The nanobody in this tutorial covers a largely helical surface of a DUF1311 domain-containing protein from Acinetobacter, where methionines and valines lie alongside polar and charged side chains. All structures and binding outcomes here come from computation, and none has been measured.

Target sequence: MKKQTWTLLCLSLFLSTLSYAETTKLTQAQYDQKMAEYTATVNSTKTVLDAKDNPATATEMKTAFCQRMDAYHQIAALSKANIELSTASVMLMVANRYLDQQEKSLTDAGMNESAFCPTAKALNVEDTK

Starting nanobody: EVQLLESGGGLVQPGGSLRLSCAASGFTFDDSAMSWVRQAPGKGPEWVSGIDPEGDEKYYARSVEGRFTISRDNSKNTLYLQMNSLRAEDTAVYYCAKAEGDILDMFLPRALHRGQGTLVTVSS

Modelled complex:
């Protein structure tokens, strides 16, 4: 009669958290596609924000500005998370320069981005369709 | 109509140098950010270098930094790429490219208006 008591060695389980990997760690092709999408958003705002002699309403200009700011924030965040990829460092540098210039401009006018662009959460709800 | 005509490509040995030129017409050259993009056989396009409209800010891919120099002469509507210390992996068709929109477009090969290109072959 063989009685063998095996002591179960409890290997410590390393919690691996993979919850952010798909949204922050990209392949070069995925990164390039995201950059193309965000820069297309920036470009779509130029007809309102950068137009010569075109009178946009205050509401239209505010909406376009806040869309542009969100696109630049997305470019900076994703580039920082993927800084090893081609173009990520130059994308981050140029995006941060733009955001810093706009923050200064708003601050000089007695405002900040969160007060001027209160609807970033509402825009994200639309993306679930 | 935007036209971009590259020249200066050729066959060169490793460690050699070439200077690429791009003659631009059909747009206001000094209002546009410009880039060089290359495409090696069987590969997708790769951004190489970019320059702002005034020529004050110059940007390089890590793979070419310290070896390549971008420049522009706005009085001649010409973009240049000086390529030094060439390597076999620099073999590609090199395209002069105009950004269509925001300055960030100069870093996105698919968002650029490209010329027909000039072939650079670095034989090892």
């Amino acid at each position: 009669m063989k009685k063998q008591t095996w002591t179960l060695l409890c290997l410590s389980l390393f919690l691996s958290t993979l919850s952010y990997a798909e949204t922050t760690k990209l392949t070069q092709a995925q990164y390039d596609q995201k950059m193309a999408e965000y820069t297309a958003t920036v470009n779509s705002t130029k007809t309102v924000l950068d137009a010569k002699d075109n009178p946009a309403t205050a509401t239209e200009m505010k909406t376009a500005f806040c869309q542009r700011m969100d696109a630049y924030h997305q470019i900076a965040a994703l580039s920082k998370a993927n800084i090893e990829l081609s173009t990520a460092s130059v994308m981050l540098m140029v995006a941060n320069r733009y955001l810093d210039q706009q923050e200064k401009s708003l601050t000089d006018a007695g405002m900040n981005e969160s007060a001027f662009c209160p609807t970033a959460k509402a825009l994200n709800v639309e993306d679930t369709k | 109509e935007v036209q971009l005509l590259e020249s200066g490509g050729g066959l060169v040995q490793p460690g050699g140098s070439l200077r690429l030129s791009c003659a631009a017409s059909g747009f206001t050259f000094d209002d546009s950010a410009m880039s060089w993009v290359r495409q090696a056989p069987g590969k997708g396009p790769e951004w190489v270098s970019g320059i702002d409209p005034e020529g004050d800010e110059k940007y390089y891919a890590r793979s070419v930094e310290g070896r390549f120099t971008i420049s522009r002469d706005n009085s001649k509507n010409t973009l240049y790429l000086q390529m030094n210390s060439l390597r076999a992996e620099d073999t590609a068709v090199y395209y002069c490219a105009k950004a269509e929109g925001d300055i960030l477009d100069m870093f996105l090969p698919r968002a650029l208006h490209r010329g027909q290109g000039t072939l650079v072959t670095v034989s090892s």

Residues are numbered sequentially along each chain, not by an antibody scheme. In the starting model, the binder's CDR3 lays Leu104, Phe107 and Leu108 against the target around Met91, while its Asp102 and Asp105 make hydrogen bonds. Glu57 and Tyr59 of CDR2 meet target Arg97, and framework Trp47 rests on target Thr87 and Val90. Each mutant is built from and compared with the template, meaning the best design so far.

Problem: Does the mutant with valine in place of Asp102 and histidine in place of Asp105 lose affinity for the target?

Solution: Yes, predicted affinity falls sharply. In the template, both CDR3 aspartates hydrogen-bond to target Asn43, Asp102 through its backbone, and Asp102 also bonds to target Tyr72. The mutant cannot be placed reliably on the target, so its contacts are unknown and neither change can be singled out. The starting design remains the template.

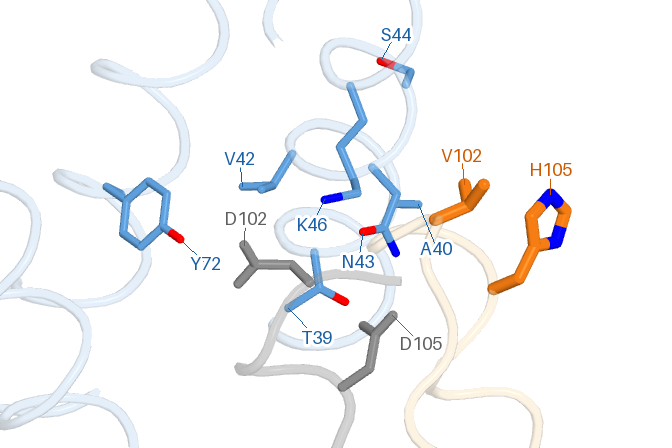
Valine in place of Asp102 and histidine in place of Asp105 are overlaid on the template's pose, with old side chains gray, new ones orange, and target residues including Val42, Asn43 and Tyr72 blue. Only one of the repeated predictions is pictured each time, with dashes for its possible hydrogen bonds; the text follows the consensus of the predictions, so the two can differ.

Problem: Is it true that leucine in place of both Asp102 and Phe107 would leave binding unaffected?

Solution: No, binding is predicted to drop. Leu102 keeps the backbone bond to target Asn43, but its hydrocarbon side chain cannot hydrogen-bond to Tyr72. Further along CDR3, Leu107 retains the phenylalanine's contacts with target Val90, Met91 and Val94 but misses Thr87. The binder's Leu104 also trades target Met91 and Val94 for Val42 and Ile75. Either change could be responsible, and neither is kept.

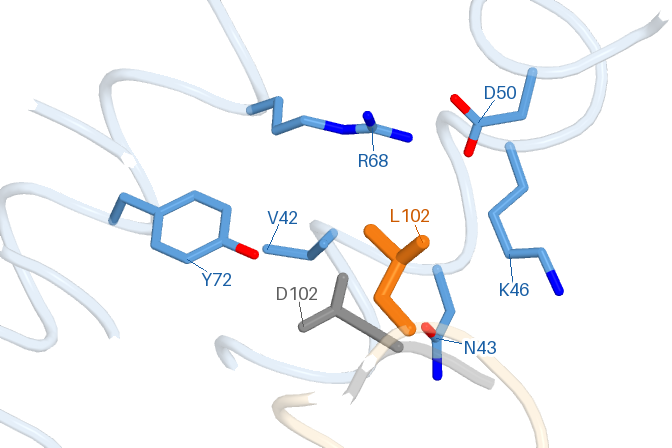
Leucine in place of Asp102 is shown with target Val42, Asn43, Lys46 and Tyr72.

Problem: What do alanine in place of Ser32 and threonine in place of Lys58 do to the interaction?

Solution: They tighten the modelled interaction, and both enter the template. Neither position 32 in CDR1 nor position 58 in CDR2 touches the target consistently, before or after. The binder's Asp102 gains a salt bridge to target Lys46, which suggests an indirect effect, though the contacts do not reveal which change produces it.

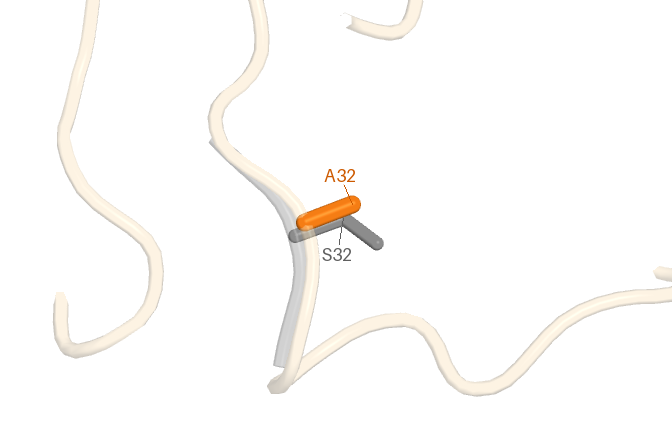
Alanine in place of Ser32 is shown with no target residue near enough to draw.

Problem: Is methionine in place of Glu57, together with valine in place of Ile103, an upgrade over the template?

Solution: No, it is a sideways move in predicted binding, and the template stands. The salt bridge from Glu57 to target Arg97 gives way to a glancing contact from the uncharged methionine. In CDR3, the shorter Val103 loses isoleucine's light touch on target Val94. The salt bridge appears dispensable, although paired changes can mask each other.

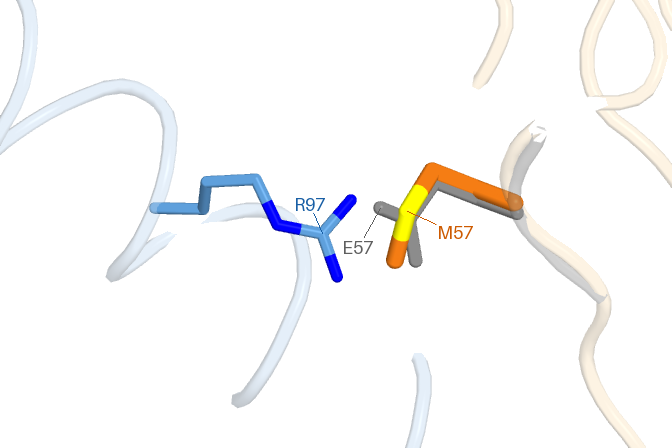
Methionine in place of Glu57 is shown beside target Arg97.

Problem: With tryptophan in place of Asp102, would you call the result a stronger or weaker binder?

Solution: Weaker, by prediction, so the change is dropped. The large ring spreads over target Val42, Asn43, Lys46, Asp50 and Arg68, but gives up aspartate's salt bridge to Lys46 and hydrogen bond to Tyr72. The binder's Leu104 and Phe107 also lose touch with target Thr39 and Thr87, respectively. Bulk here may disturb how the rest of CDR3 sits.

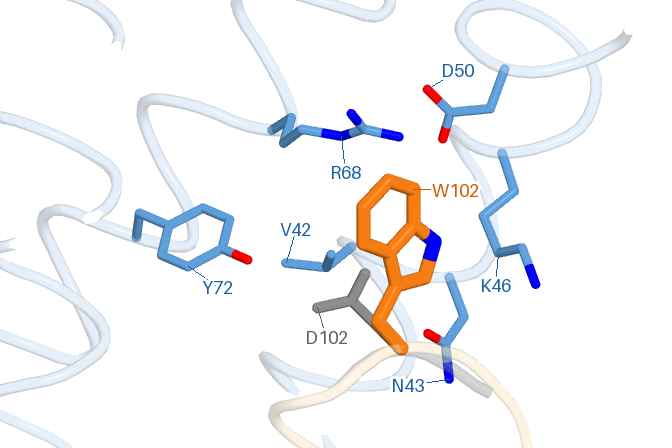
Tryptophan in place of Asp102 is shown among target Val42, Asn43, Lys46, Asp50, Arg68 and Tyr72.

Problem: Does the mutant with glycine in place of Asp102 lose affinity?

Solution: No, it gains a great deal of predicted affinity and becomes the template. Glycine only grazes target Asn43 and Lys46, surrendering the aspartate's salt bridge and hydrogen bonds, while the binder's Leu104 now reaches target Val42. Those polar bonds may scarcely have repaid the cost of stripping water from a charge. Glycine also permits backbone angles that other residues resist, which could let the loop settle more comfortably.

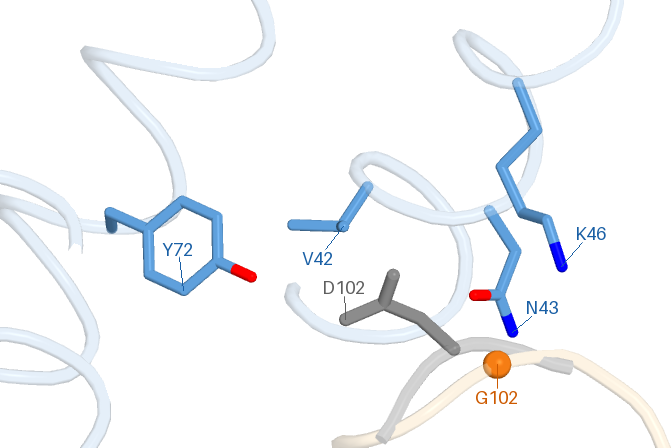
Glycine in place of Asp102 is shown with target Val42, Asn43, Lys46 and Tyr72.

Problem: Is it true that tryptophan in place of Leu108 would leave binding unaffected?

Solution: No, computed binding drops steeply, and leucine stays. This CDR3 leucine fits against target Met35, Ala36, Thr39 and Met91. Tryptophan keeps the methionines but exchanges Ala36 and Thr39 for Asp32 and Thr87. Its broad, rigid ring probably cannot sit against the helix where the smaller, branched side chain does.

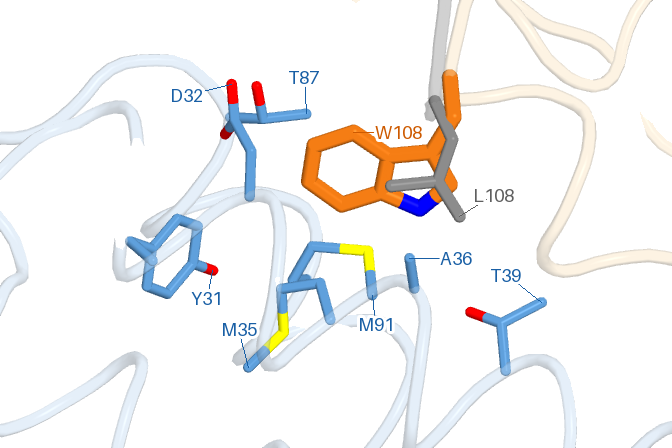
Tryptophan in place of Leu108 is shown with target Asp32, Met35, Ala36, Thr39, Thr87 and Met91.

Problem: What do valine in place of Phe107 and methionine in place of Arg110 do to the interaction?

Solution: They greatly loosen the predicted interaction and are discarded. Val107 still touches target Val90 and Met91 but falls short of Thr87 and Val94, and framework Trp47 loses Thr87 too. In the same loop as the valine, Met110 lacks arginine's faint contact with target Asp32 and Gln33. Reduced cover of the hydrophobic patch is a plausible cause, but this pair does not isolate it.

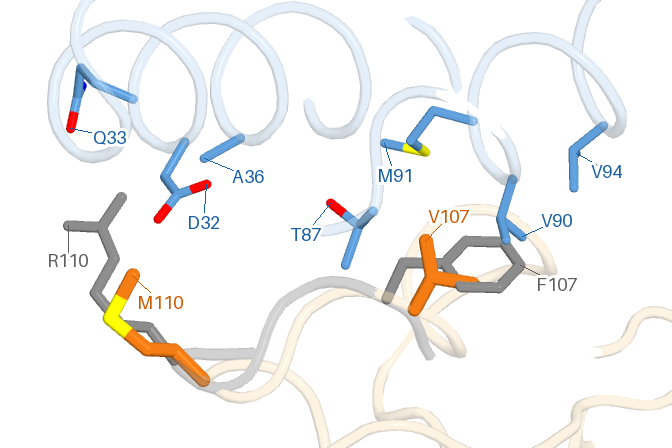
Valine in place of Phe107 and methionine in place of Arg110 are shown with target Asp32, Gln33, Thr87, Val90, Met91 and Val94.

Problem: Is glutamine in place of Gly101, together with tryptophan in place of Phe107, an upgrade?

Solution: No, it is a large downgrade in expected binding, and the template is unchanged. Gly101 of CDR3 offers a backbone hydrogen bond to target Lys46, while Phe107 covers the patch around target Met91. The mutant yields no trustworthy bound arrangement. Either added bulk or lost loop flexibility might explain this, but there are no new contacts to judge by.

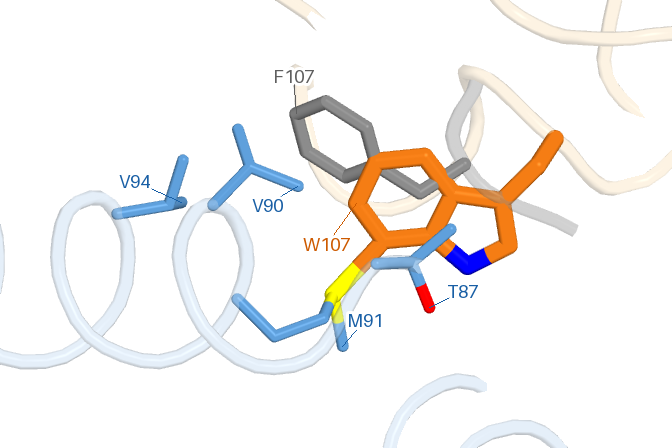
Tryptophan in place of Phe107 is shown with target Thr87, Val90, Met91 and Val94.

Problem: With alanine in place of Glu57, would you expect a stronger or weaker binder?

Solution: Neither, as predicted binding is comparable, and Glu57 is retained. Alanine removes the salt bridge to target Arg97 and makes no lasting contact of its own. With no second change to obscure the result, the bridge seems to add little, as often happens when water competes for charged groups.

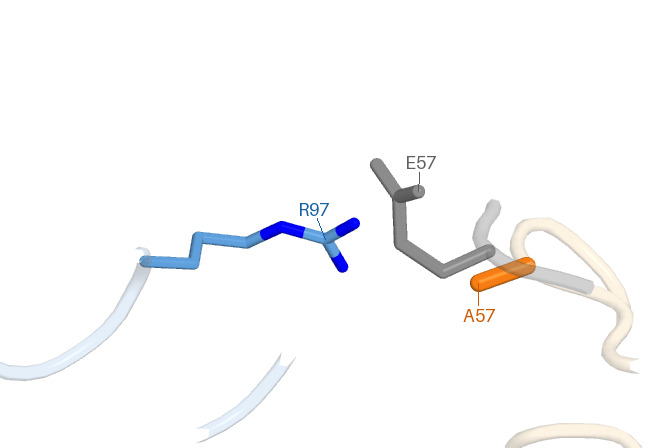
Alanine in place of Glu57 is shown with target Arg97.

Problem: Does the mutant with isoleucine in place of Phe107 lose affinity?

Solution: Yes, the predicted loss is large, so phenylalanine stays. Isoleucine touches the same target residues, Thr87, Val90, Met91 and Val94, so the list of partners does not explain the result. Elsewhere, the binder's Leu104 gains target Ile75, and framework Arg62 loses a hydrogen bond to the backbone of target Ile83. A flat ring may fit this patch more closely than a branched chain can.

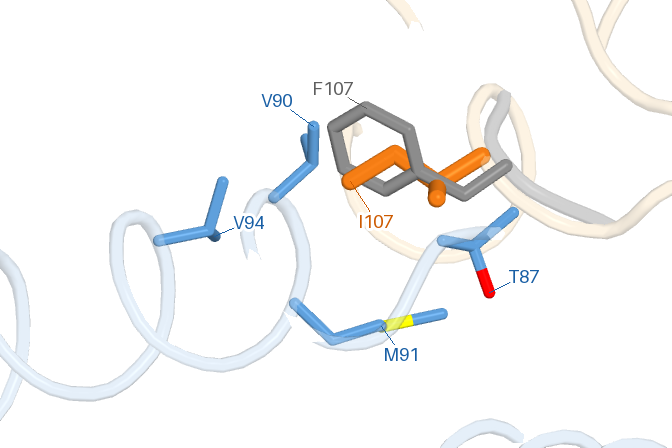
Isoleucine in place of Phe107 is shown against target Thr87, Val90, Met91 and Val94.

Problem: Is it true that aspartate in place of Glu57 would leave binding unaffected?

Solution: Yes, modelled binding is essentially unaffected, and the template stands. The shorter acid still forms the salt bridge to target Arg97. Since keeping and removing the bridge give similar results, this CDR2 position appears tolerant.

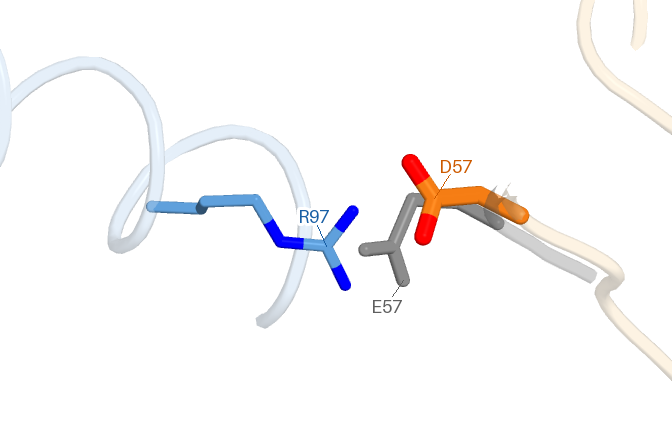
Aspartate in place of Glu57 is shown beside target Arg97.

Problem: What do serine in place of Leu108 and lysine in place of Arg110 do to the interaction?

Solution: They loosen the computed interaction, and neither is carried forward. Small, polar serine gives up leucine's packing against target Met35, Ala36, Thr39 and Met91. Lysine preserves the positive charge but no longer brushes target Asp32 and Gln33. The missing leucine contacts seem the likelier cause, though the lysine may share in it.

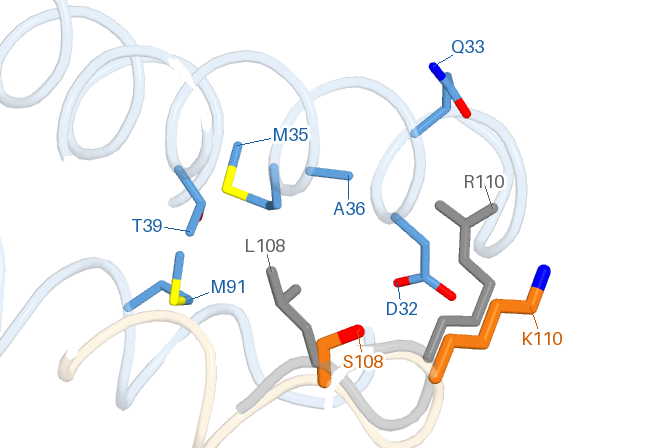
Serine in place of Leu108 and lysine in place of Arg110 are shown with target Asp32, Gln33, Met35, Ala36, Thr39 and Met91.

Problem: Is tyrosine in place of Leu104 an upgrade over the template?

Solution: No, it is predicted to be a severe downgrade, and leucine remains. Leu104 nestles among target Thr39, Val42 and Tyr72, whereas the mutant finds no dependable position on the target. Tyrosine's longer ring and polar hydroxyl may not fit that space.

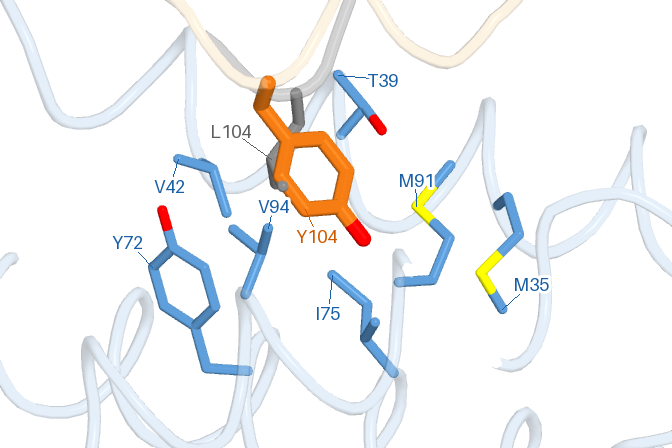
Tyrosine in place of Leu104 is shown with target Thr39, Val42, Tyr72 and Ile75.

Problem: With tyrosine in place of Ala33, would you call the result a stronger or weaker binder?

Solution: Stronger, by prediction, and Tyr33 joins the template. Neither side chain at this CDR1 position makes sustained contact with the target. However, the binder's Ile103 now presses against target Val94 and its Leu104 against target Ile75, while its Tyr59 leaves target Val90. The new ring may support CDR3 from within the nanobody.

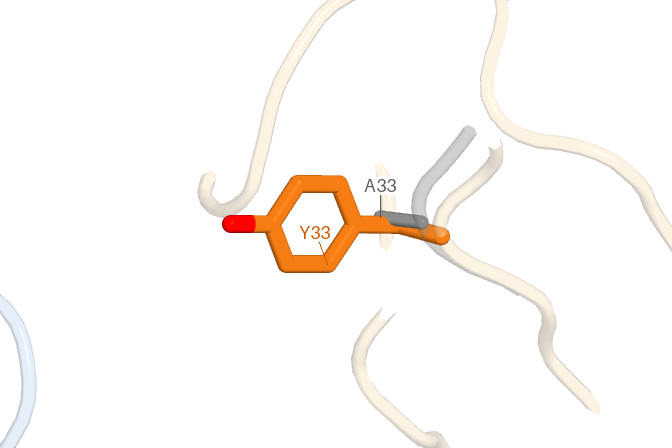
Tyrosine in place of Ala33 is shown with no target residue within drawing range.

Problem: Does the mutant with valine in place of Tyr59 lose affinity?

Solution: Yes, much of the predicted affinity is lost, so tyrosine stays. This CDR2 residue lies on target Met93 and Val94 and hydrogen-bonds to Arg97, whereas valine touches only Val90. The position probably needs tyrosine's reach, though the contributions of ring and hydrogen bond cannot be separated here.

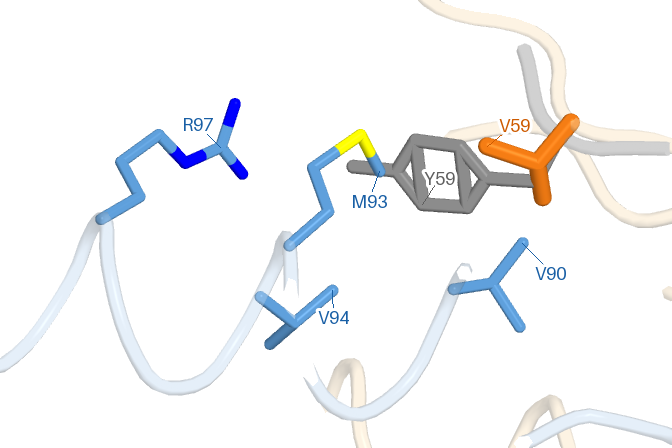
Valine in place of Tyr59 is shown with target Val90, Met93, Val94 and Arg97.

Problem: Is it true that leucine in place of Met34 would leave binding unaffected?

Solution: Yes, computed binding is about the same, and Met34 is retained. One hydrophobic side chain replaces another of similar size in CDR1, and neither engages the target in any lasting way.

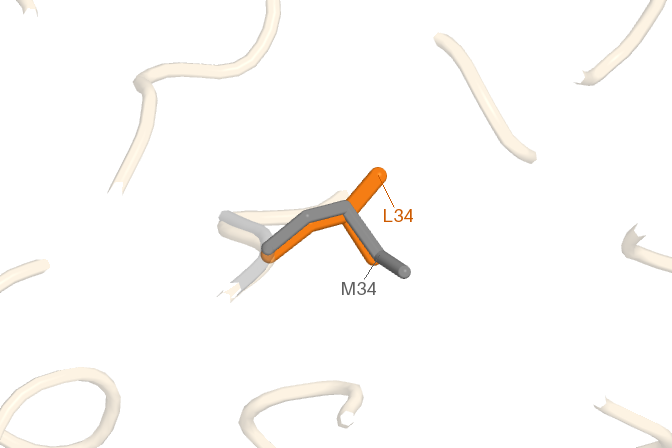
Leucine in place of Met34 is shown with no target residue close enough to appear.

Problem: What do methionine in place of Ile103 and tyrosine in place of Phe107 do to the interaction?

Solution: They loosen the predicted interaction severely and are not kept. Met103 only skims target Val94, against which isoleucine packs, and Tyr107 loses target Thr87. The binder's Tyr59 and Leu104 also let go of target Val94 and Ile75, respectively, although its Gly102 gains a backbone bond to target Asn43. A hydroxyl may be unwelcome on this largely nonpolar patch, but the methionine could also be responsible.

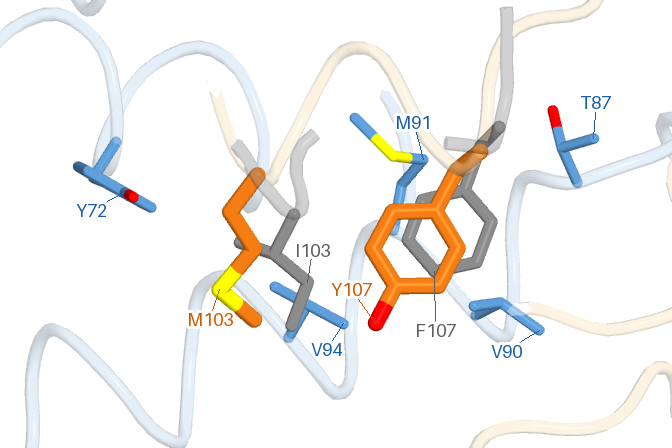
Tyrosine in place of Phe107 and methionine in place of Ile103 are shown with target Tyr72, Thr87, Val90, Met91 and Val94.

The best design overall has alanine in place of Ser32, tyrosine in place of Ala33, threonine in place of Lys58 and glycine in place of Asp102. It is predicted to bind far better than the starting nanobody, and its interface is modelled with confidence.

Final nanobody: EVQLLESGGGLVQPGGSLRLSCAASGFTFDDAYMSWVRQAPGKGPEWVSGIDPEGDETYYARSVEGRFTISRDNSKNTLYLQMNSLRAEDTAVYYCAKAEGGILDMFLPRALHRGQGTLVTVSS

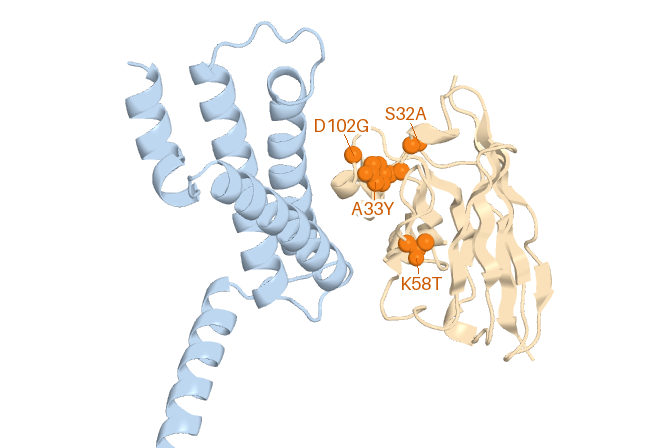
The whole final complex is shown with the target pale blue, the binder pale orange and the side chains that differ from the start as orange spheres.

For this target, the predictions favor closely fitted hydrophobic side chains. The binder's Phe107 covers target Thr87, Val90, Met91 and Val94, and every mutant replacing it fares worse, although only isoleucine is tested alone. Leucine suits binder position 104, against target Thr39, Val42, Tyr72 and Ile75, and position 108, against target Met35, Thr39 and Met91. Tyrosine suits binder position 59, where it combines packing with a hydrogen bond to target Arg97.

Around these residues, the predictions favor glycine at binder position 102, tyrosine at 33, and Ala32 with Thr58 as a pair, all apparently acting indirectly. The salt bridge from position 57 is optional. They argue against bulk at 102, large aromatic rings at 104 or 108, and shorter aliphatic side chains at 59 or 107.